# Editing a nanobody against an LprI-like protein

Target, a lysozyme inhibitor LprI-like N-terminal domain-containing protein from Enterobacterales: MAQQNPIDQQLNQYLNKESSTAGMSQCYSTANKAWDKEMNAQYSQLMKKLTGEPKDKLRNAQRAWLAYRDSWTDASRSYFLSSQGSMAALSVGAQGVSLVRNQALMLQSTKAVAPIPMIVDKWER

Starting nanobody: QVQLQESGGGLVQAGGSLRLSCAASGSISSINVAGWYRQAPGKQREFVAISNKRSADYAGSVKGRFTISRDNAKNTVYLQMNSLEPEDTAVYYCNVLMLTDMYWGQGTQVTVSA

Co-folded model of the target and the binder:
């Protein structure tokens, strides 16, 4: 489906101008950096809203996600090299963007939840 | 949502030709990378052909006989299969990368009789 995020729109525009594997790989790298910046901004903003146990747990979760991302990238690179040869970098790059984008959106969605007032807690969390 | 529909499979005698098609619908993004894979009964899926907008790679067993191509206006990818051999008998799947997501077709059967 159409993605309206400016980062993905720019990625699509860049990809439409590139025909080489090296050029397309750079397009994905640029989008990855942009989504990484967005993810870190969302993470920082959410962390500012939290104290105590929820903050510690989010920090641990984000660290685990970073380790997961690195491990998944290793696994997917090995798989795509065996199945796609010279095109593997494009599949790995695209999947890398998707991983970071999905985490950025998860943090954004979580940050948008308003803090629960003490009295409202018994009503719904 | 993007959907892929393969067509063009069937039964053909050895030495014959088939052209497979894979049409993508449901996306405003063009196909960036397209590939064809195949799976014979009891065997692992194997790479057949892959292309970006400029170049293509092929499995050694099909090089010179198969050609991947595309029609970007129709968001369609093709596999021209010439000089078919019984060993080419398999379900053929297309795979496309559109923006950042990969999509698979449901497969089309190719059967090559001796």
């Amino acid at each position: 489906m159409a993605q309206q995020n400016p980062i993905d729109q720019q990625l699509n525009q860049y990809l439409n101008k590139e025909s080489s594997t090296a050029g397309m790989s750079q397009c994905y790298s640029t989008a990855n950096k942009a989504w990484d910046k967005e993810m870190n901004a969302q993470y920082s903003q959410l962390m500012k809203k939290l104290t105590g146990e929820p903050k510690d747990k989010l920090r641990n979760a984000q660290r685990a996600w970073l380790a997961y991302r690195d491990s998944w990238t290793d696994a997917s690179r090995s798989y795509f090299l065996s199945s796609q040869g010279s095109m593997a970098a494009l599949s790995v790059g695209a999947q890398g963007v998707s991983l970071v984008r999905n985490q950025a959106l998860m943090l954004q969605s979580t940050k948008a939840v308003a803090p629960i007032p003490m009295i409202v807690d018994k009503w719904e969390r | 949502q993007v959907q892929l529909q393969e067509s063009g499979g069937g039964l053909v005698q050895a030495g014959g030709s088939l052209r497979l098609s894979c049409a993508a619908s449901g996306s405003i993004s063009s196909i960036n990378v397209a590939g064809w894979y195949r799976q014979a009964p009891g065997k692992q899926r194997e790479f057949v052909a892959i292309s970006n907008k400029r170049s293509a790679d092929y499995a050694g067993s099909v090089k010179g006989r198969f050609t991947i191509s595309r029609d970007n206006a129709k968001n369609t990818v093709y596999l021209q299969m010439n000089s078919l051999e019984p060993e080419d008998t398999a379900v053929y799947y297309c795979n496309v990368l559109m923006l950042t997501d990969m999509y698979w077709g449901q497969g089309t059967q190719v059967t090559v009789s001796a």

The site is mostly helical. Target L11, L15, M24, Y28, F80, M87 and L90 offer hydrophobic surface, bordered by loops at E18–S20 and Q84–S86. Numbering is sequential along each chain, with no antibody scheme.

All structures and binding outcomes here come from a model, not from measurement. Each trial is compared with the working design, the best so far, and edits carry forward only where stated.

## Trial 1: R54S and T100F

Predicted binding is about the same. In CDR3, F100 trades a hydrogen bond to target R101 for broader packing that reaches target D8, L11 and S98. In CDR2, the short S54 loses arginine's contact with target S19 and S20, so gains and losses may cancel.

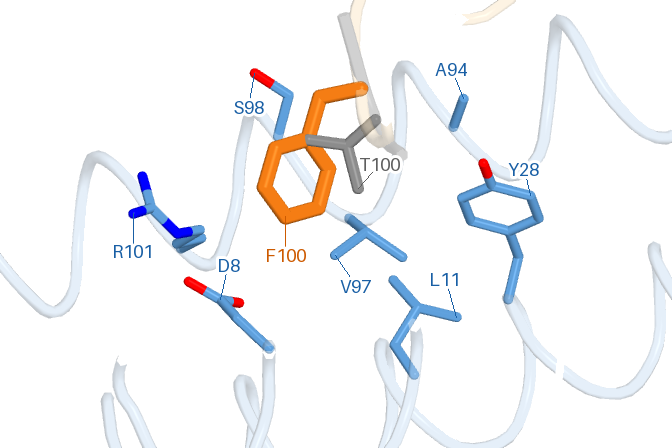
T100F beside target L11, V97 and R101, with the old side chain gray, the new one orange and target residues blue. These views use one predicted model apiece and draw its polar contacts as dashes; only those that persist from model to model count as bonds in the text.

## Trial 2: N32Y and D57Q

The modelled interaction holds level. CDR1's Y32 still packs against target L15 and M24 and adds hydrogen bonds to N12 and N16, without evident benefit. Q57 keeps the bond to target S86, which apparently needs no charge.

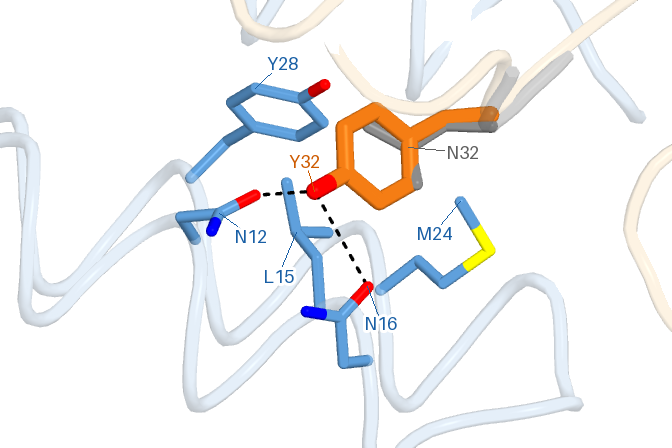
N32Y with target N12, L15, N16 and M24.

## Trial 3: K53L and D101Y

This pair is computed to be roughly neutral. L53 gives up lysine's hydrogen bond to the target's L15 backbone, and Y101 replaces a salt bridge to target R101 with a hydrogen bond. Neither original link looks essential.

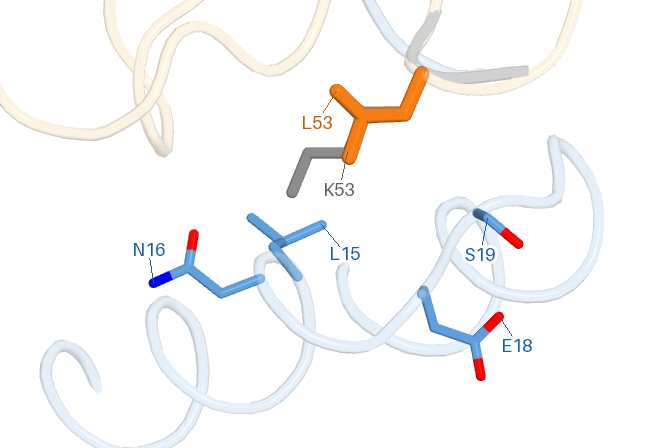
K53L with target L15, N16 and S19.

## Trial 4: L97I and M102V

Predicted binding is stronger, and both edits enter the working design. The pose shifts, with CDR3 position 97 moving from target A94 onto M87 and L90, larger hydrophobic partners that plausibly suit isoleucine. V102 leaves target F80 and only grazes S91 and A94. Binder Y37 now reaches target M87, and binder N32 hydrogen-bonds to target N12 and N16, so the gain may belong to the whole rearrangement.

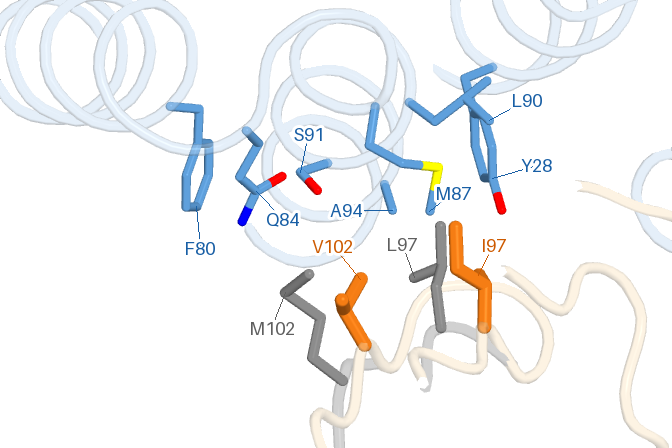
L97I and M102V with target F80, M87, L90 and A94.

## Trial 5: S55D and L99F

The modelled interaction gets weaker. CDR3's F99 retains leucine's packing against target D8, L11 and N12 and adds Q3, while CDR2's D55 finds no stable partner. Binder N32 and K53 lose target N16, and Y37 loses target M87, suggesting a disturbed fit.

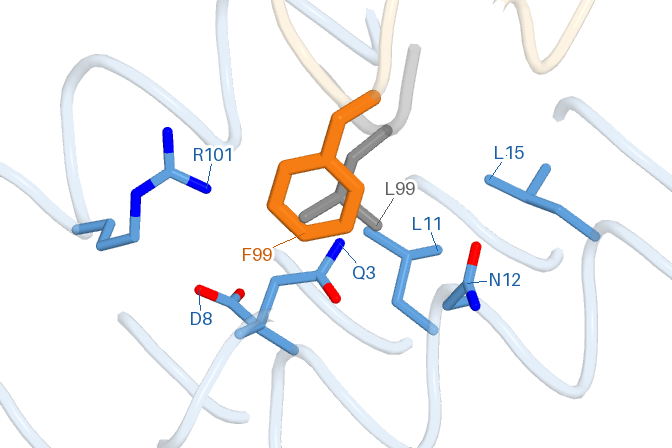
L99F with target Q3, D8, L11 and N12.

## Trial 6: N52I and I97V

These edits are predicted to weaken binding, and no reliable pose emerges. CDR2's N52 hydrogen-bonds to the target backbone at L15 and E18, which an isoleucine side chain cannot do. Valine also has less reach toward target M87 and L90. Either could matter.

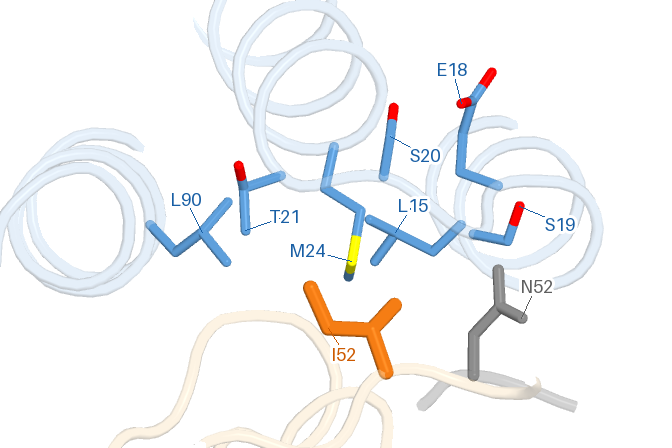
N52I with target L15, E18 and M24.

## Trial 7: R54G and I97Y

Predicted binding is weaker, with the placement uncertain. Glycine removes the side chain resting on target K17, and tyrosine may be too bulky for isoleucine's place against target M87 and L90.

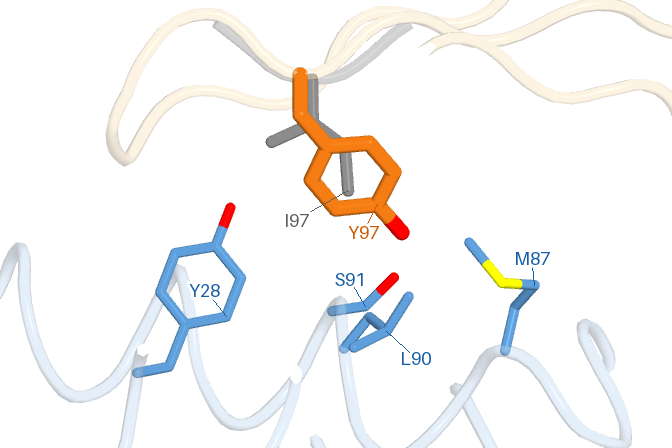
I97Y with target Y28, M87 and L90.

## Trial 8: S55G and I97A

The pair is computed to be strongly unfavorable, and the model cannot settle on a pose. S55 only brushes target S19, so the likelier cost is losing I97's hydrophobic packing, though glycine may also loosen CDR2.

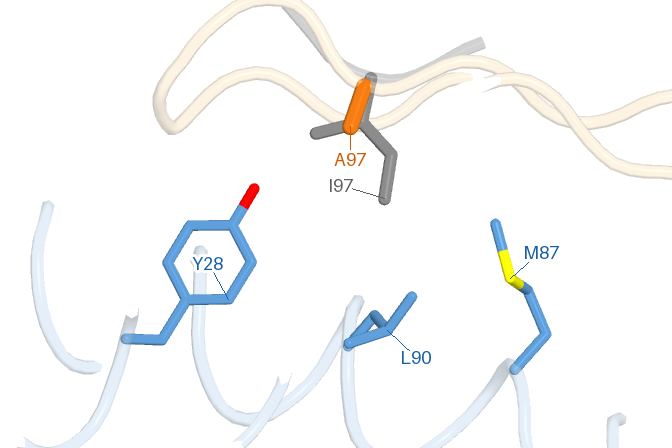
I97A with target Y28, M87 and L90.

## Trial 9: N32G and L99F

The modelled interaction gets much weaker, leaving no dependable pose. Glycine cannot supply N32's hydrogen bonds to target N12 and N16 or its packing on L15. F99 adds bulk beside the same helix, which may compound that loss.

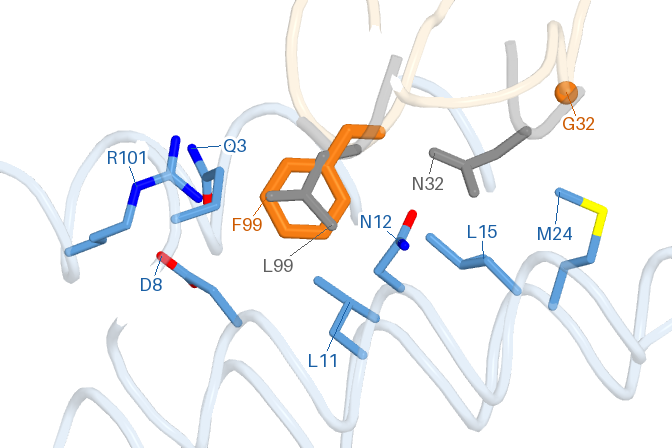
L99F and N32G with target L11, N12 and L15.

## Trial 10: S55T and L99N

Predicted binding is weaker and the pose is unresolved. S55T is a modest change at the periphery. The more plausible cause is polar asparagine replacing leucine against target L11.

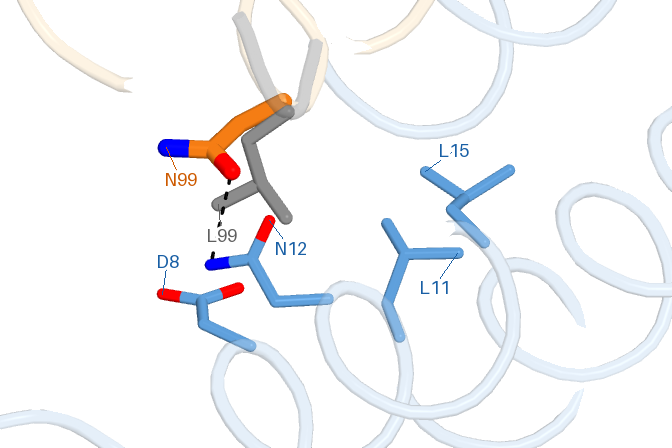
L99N with target D8, L11 and N12.

## Trial 11: N32S and N52W

Predicted binding hardly changes. S32 loses the hydrogen bonds to target N12 and N16, and W52 loses those to the target backbone. The indole instead spreads across target S19, S20, T21 and M24, and binder N95 gains a bond to target S91. These additions may compensate.

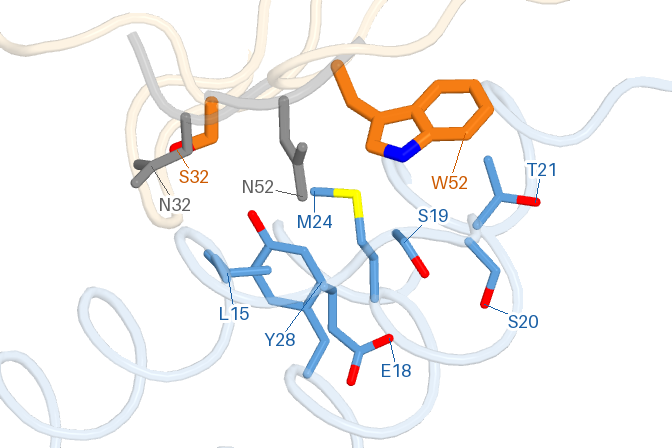
N52W and N32S with target L15, S19, T21 and M24.

## Trial 12: N95Q and L99D

These edits are predicted to weaken binding sharply, with no trustworthy pose. Glutamine lengthens a CDR3 side chain touching target M87. Aspartate would put negative charge beside target D8 and hydrophobic L11, probably the larger problem.

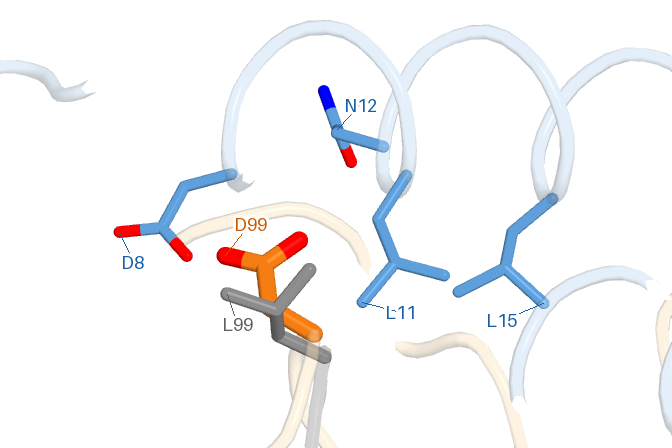
L99D with target D8, L11 and N12.

## Trial 13: S55P and L99F

The modelled interaction is essentially unchanged. F99 keeps leucine's contacts and adds target A2. P55 has no lasting contact, and binder N32 and N52 shed hydrogen bonds. Phenylalanine is therefore tolerable here, suggesting its partner edits mattered in trials 5 and 9.

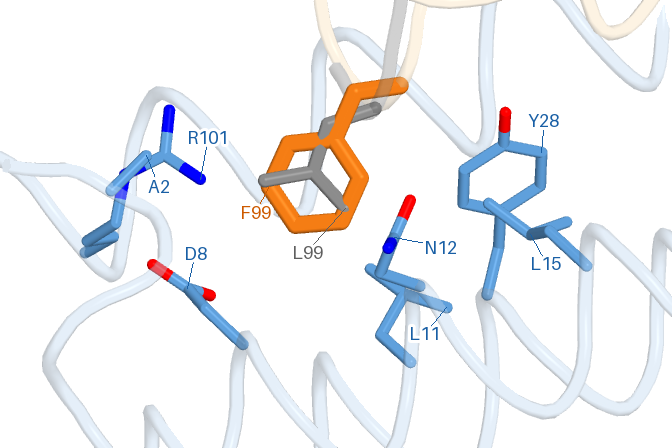
L99F with target A2, D8, L11 and N12.

## Trial 14: V33I and S55Y

Predicted binding is much stronger, and both edits join the working design. CDR1's I33 keeps valine's partners, target M24 and L90, and may fill the space between them better. Where serine skimmed target S19, Y55 packs against S19, S20 and M24. Both plausibly bury more surface around that methionine, but their shares cannot be separated.

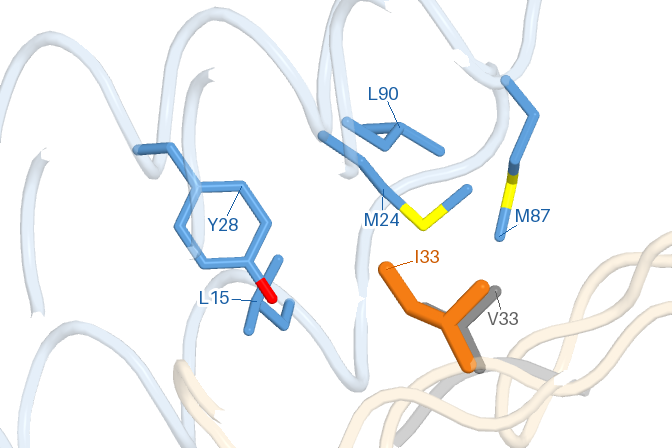
V33I with target M24, Y28, M87 and L90.

## Trial 15: N52R and V102G

This combination is computed to be highly unfavorable, and its pose is uncertain. Long, charged arginine may not fit where N52 meets the target's backbone and M24. Glycine removes V102's packing on target S91 and could make CDR3 floppier.

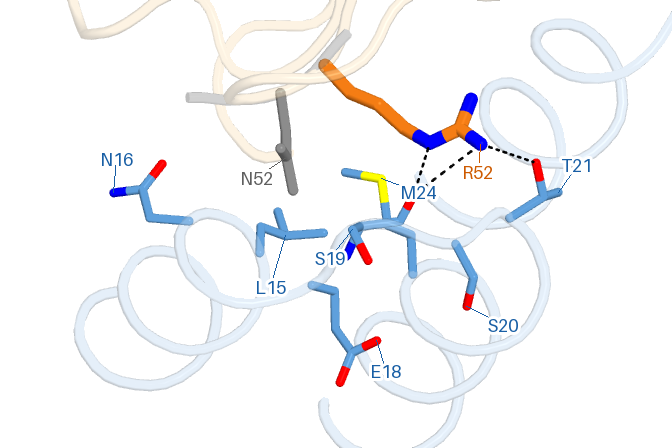
N52R with target L15, E18 and M24.

## Trial 16: I97Q and T100P

The modelled interaction gets far weaker, without a convincing pose. Glutamine brings a polar amide to target M87 and L90. Proline lacks threonine's capacity to hydrogen-bond with target R101 and may distort CDR3.

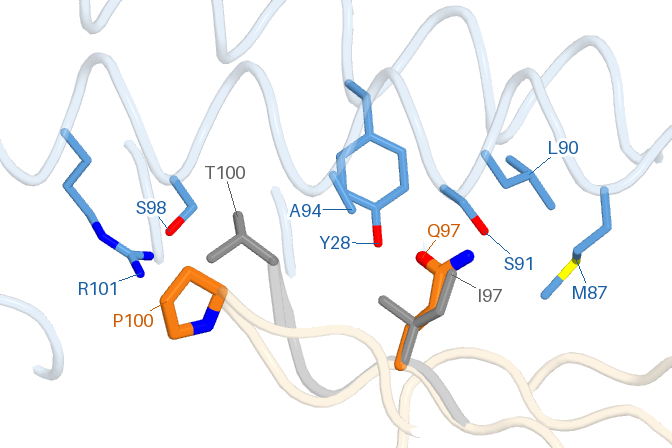
T100P and I97Q laid onto the earlier design's pose, with target M87, L90 and R101.

## Trial 17: L99Y and T100I

Predicted binding is weaker. Y99 gains a hydrogen bond to target D8 but stops packing on N12. I100 keeps target V97 and S98 while losing A94 and R101. The new bond apparently fails to offset the lost contacts.

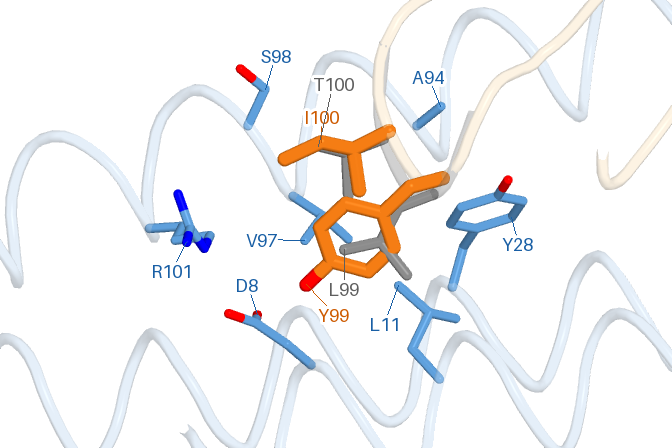
L99Y and T100I with target D8, L11, V97 and R101.

## Trial 18: I33R and N52A

The edits are predicted to weaken binding greatly, and no clear pose remains. Arginine would bring charge between target M24 and L90. Alanine gives up N52's hydrogen bonds with none of tryptophan's breadth to compensate.

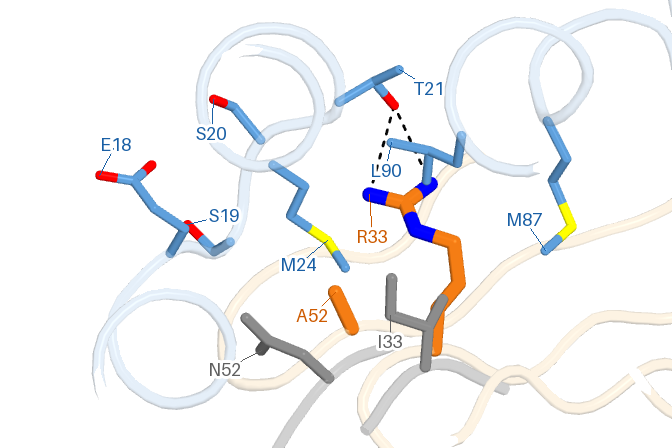
I33R and N52A with target E18, M24 and L90.

## Trial 19: K53P and N95E

The modelled interaction gets stronger, and both edits are kept. E95 packs on target M87, which asparagine only grazed, and hydrogen-bonds to S91. P53 preserves contact with target N16 and may stiffen CDR2. Either could contribute, even as binder T100 loses target A94 and its bond to R101.

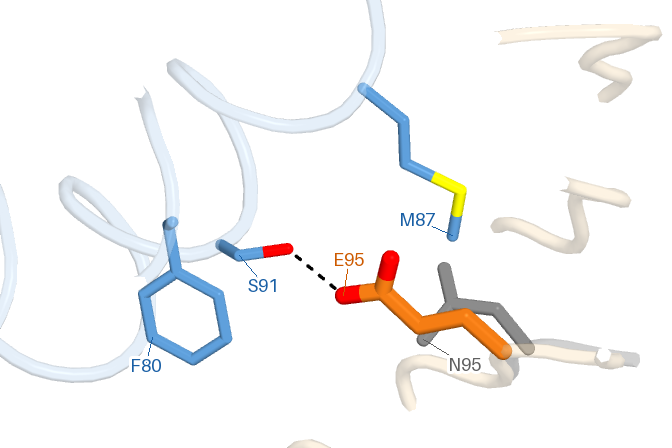
N95E with target F80, M87 and S91.

## What this target wants from a binder

The best design overall: QVQLQESGGGLVQAGGSLRLSCAASGSISSINIAGWYRQAPGKQREFVAISNPRYADYAGSVKGRFTISRDNAKNTVYLQMNSLEPEDTAVYYCEVIMLTDVYWGQGTQVTVSA

It carries V33I, K53P, S55Y, N95E, L97I and M102V. Its predicted binding is far stronger than the starting nanobody's, and its interface is modelled with confidence.

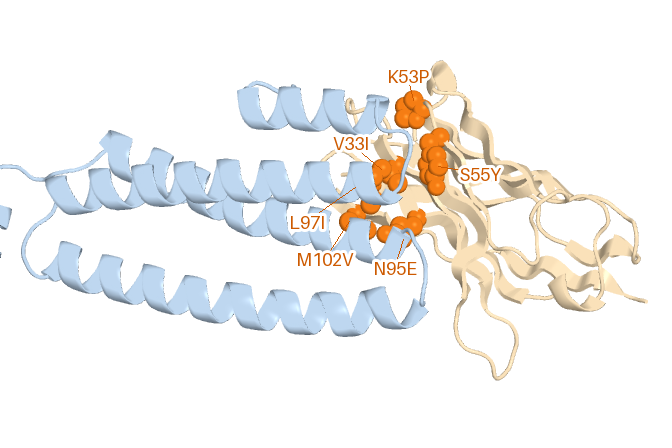
The whole final complex, target pale blue and binder pale orange, with side chains that differ from the start as orange spheres.

Because edits came in pairs, preferences at single positions are inferences. The predictions favor a hydrophobic center, with binder I33 and I97 against target M87 and L90, and I33 also touching M24 and Y28. Leucine suits binder position 99 beside target L11, where its backbone hydrogen-bonds to Y28. Framework Y37, F47 and W104 extend the interface over the target's F80–A88 stretch.

Around that center, they favor an aromatic at binder 55 covering target S19–T21 and M24, and glutamate at 95 reaching target S91. Binder N32 and N52 supply hydrogen bonds to the target's N12–E18 segment, though serine and tryptophan there are tolerated together. Proline fits at 53, and the salt bridge to target R101 appears optional.

The predictions argue against charge at binder 33, small polar or acidic residues at 99, and smaller, polar or aromatic replacements at 97. They also disfavor the pairs that put glycine at 32 or 102, proline at 100, or isoleucine, arginine or alanine at 52.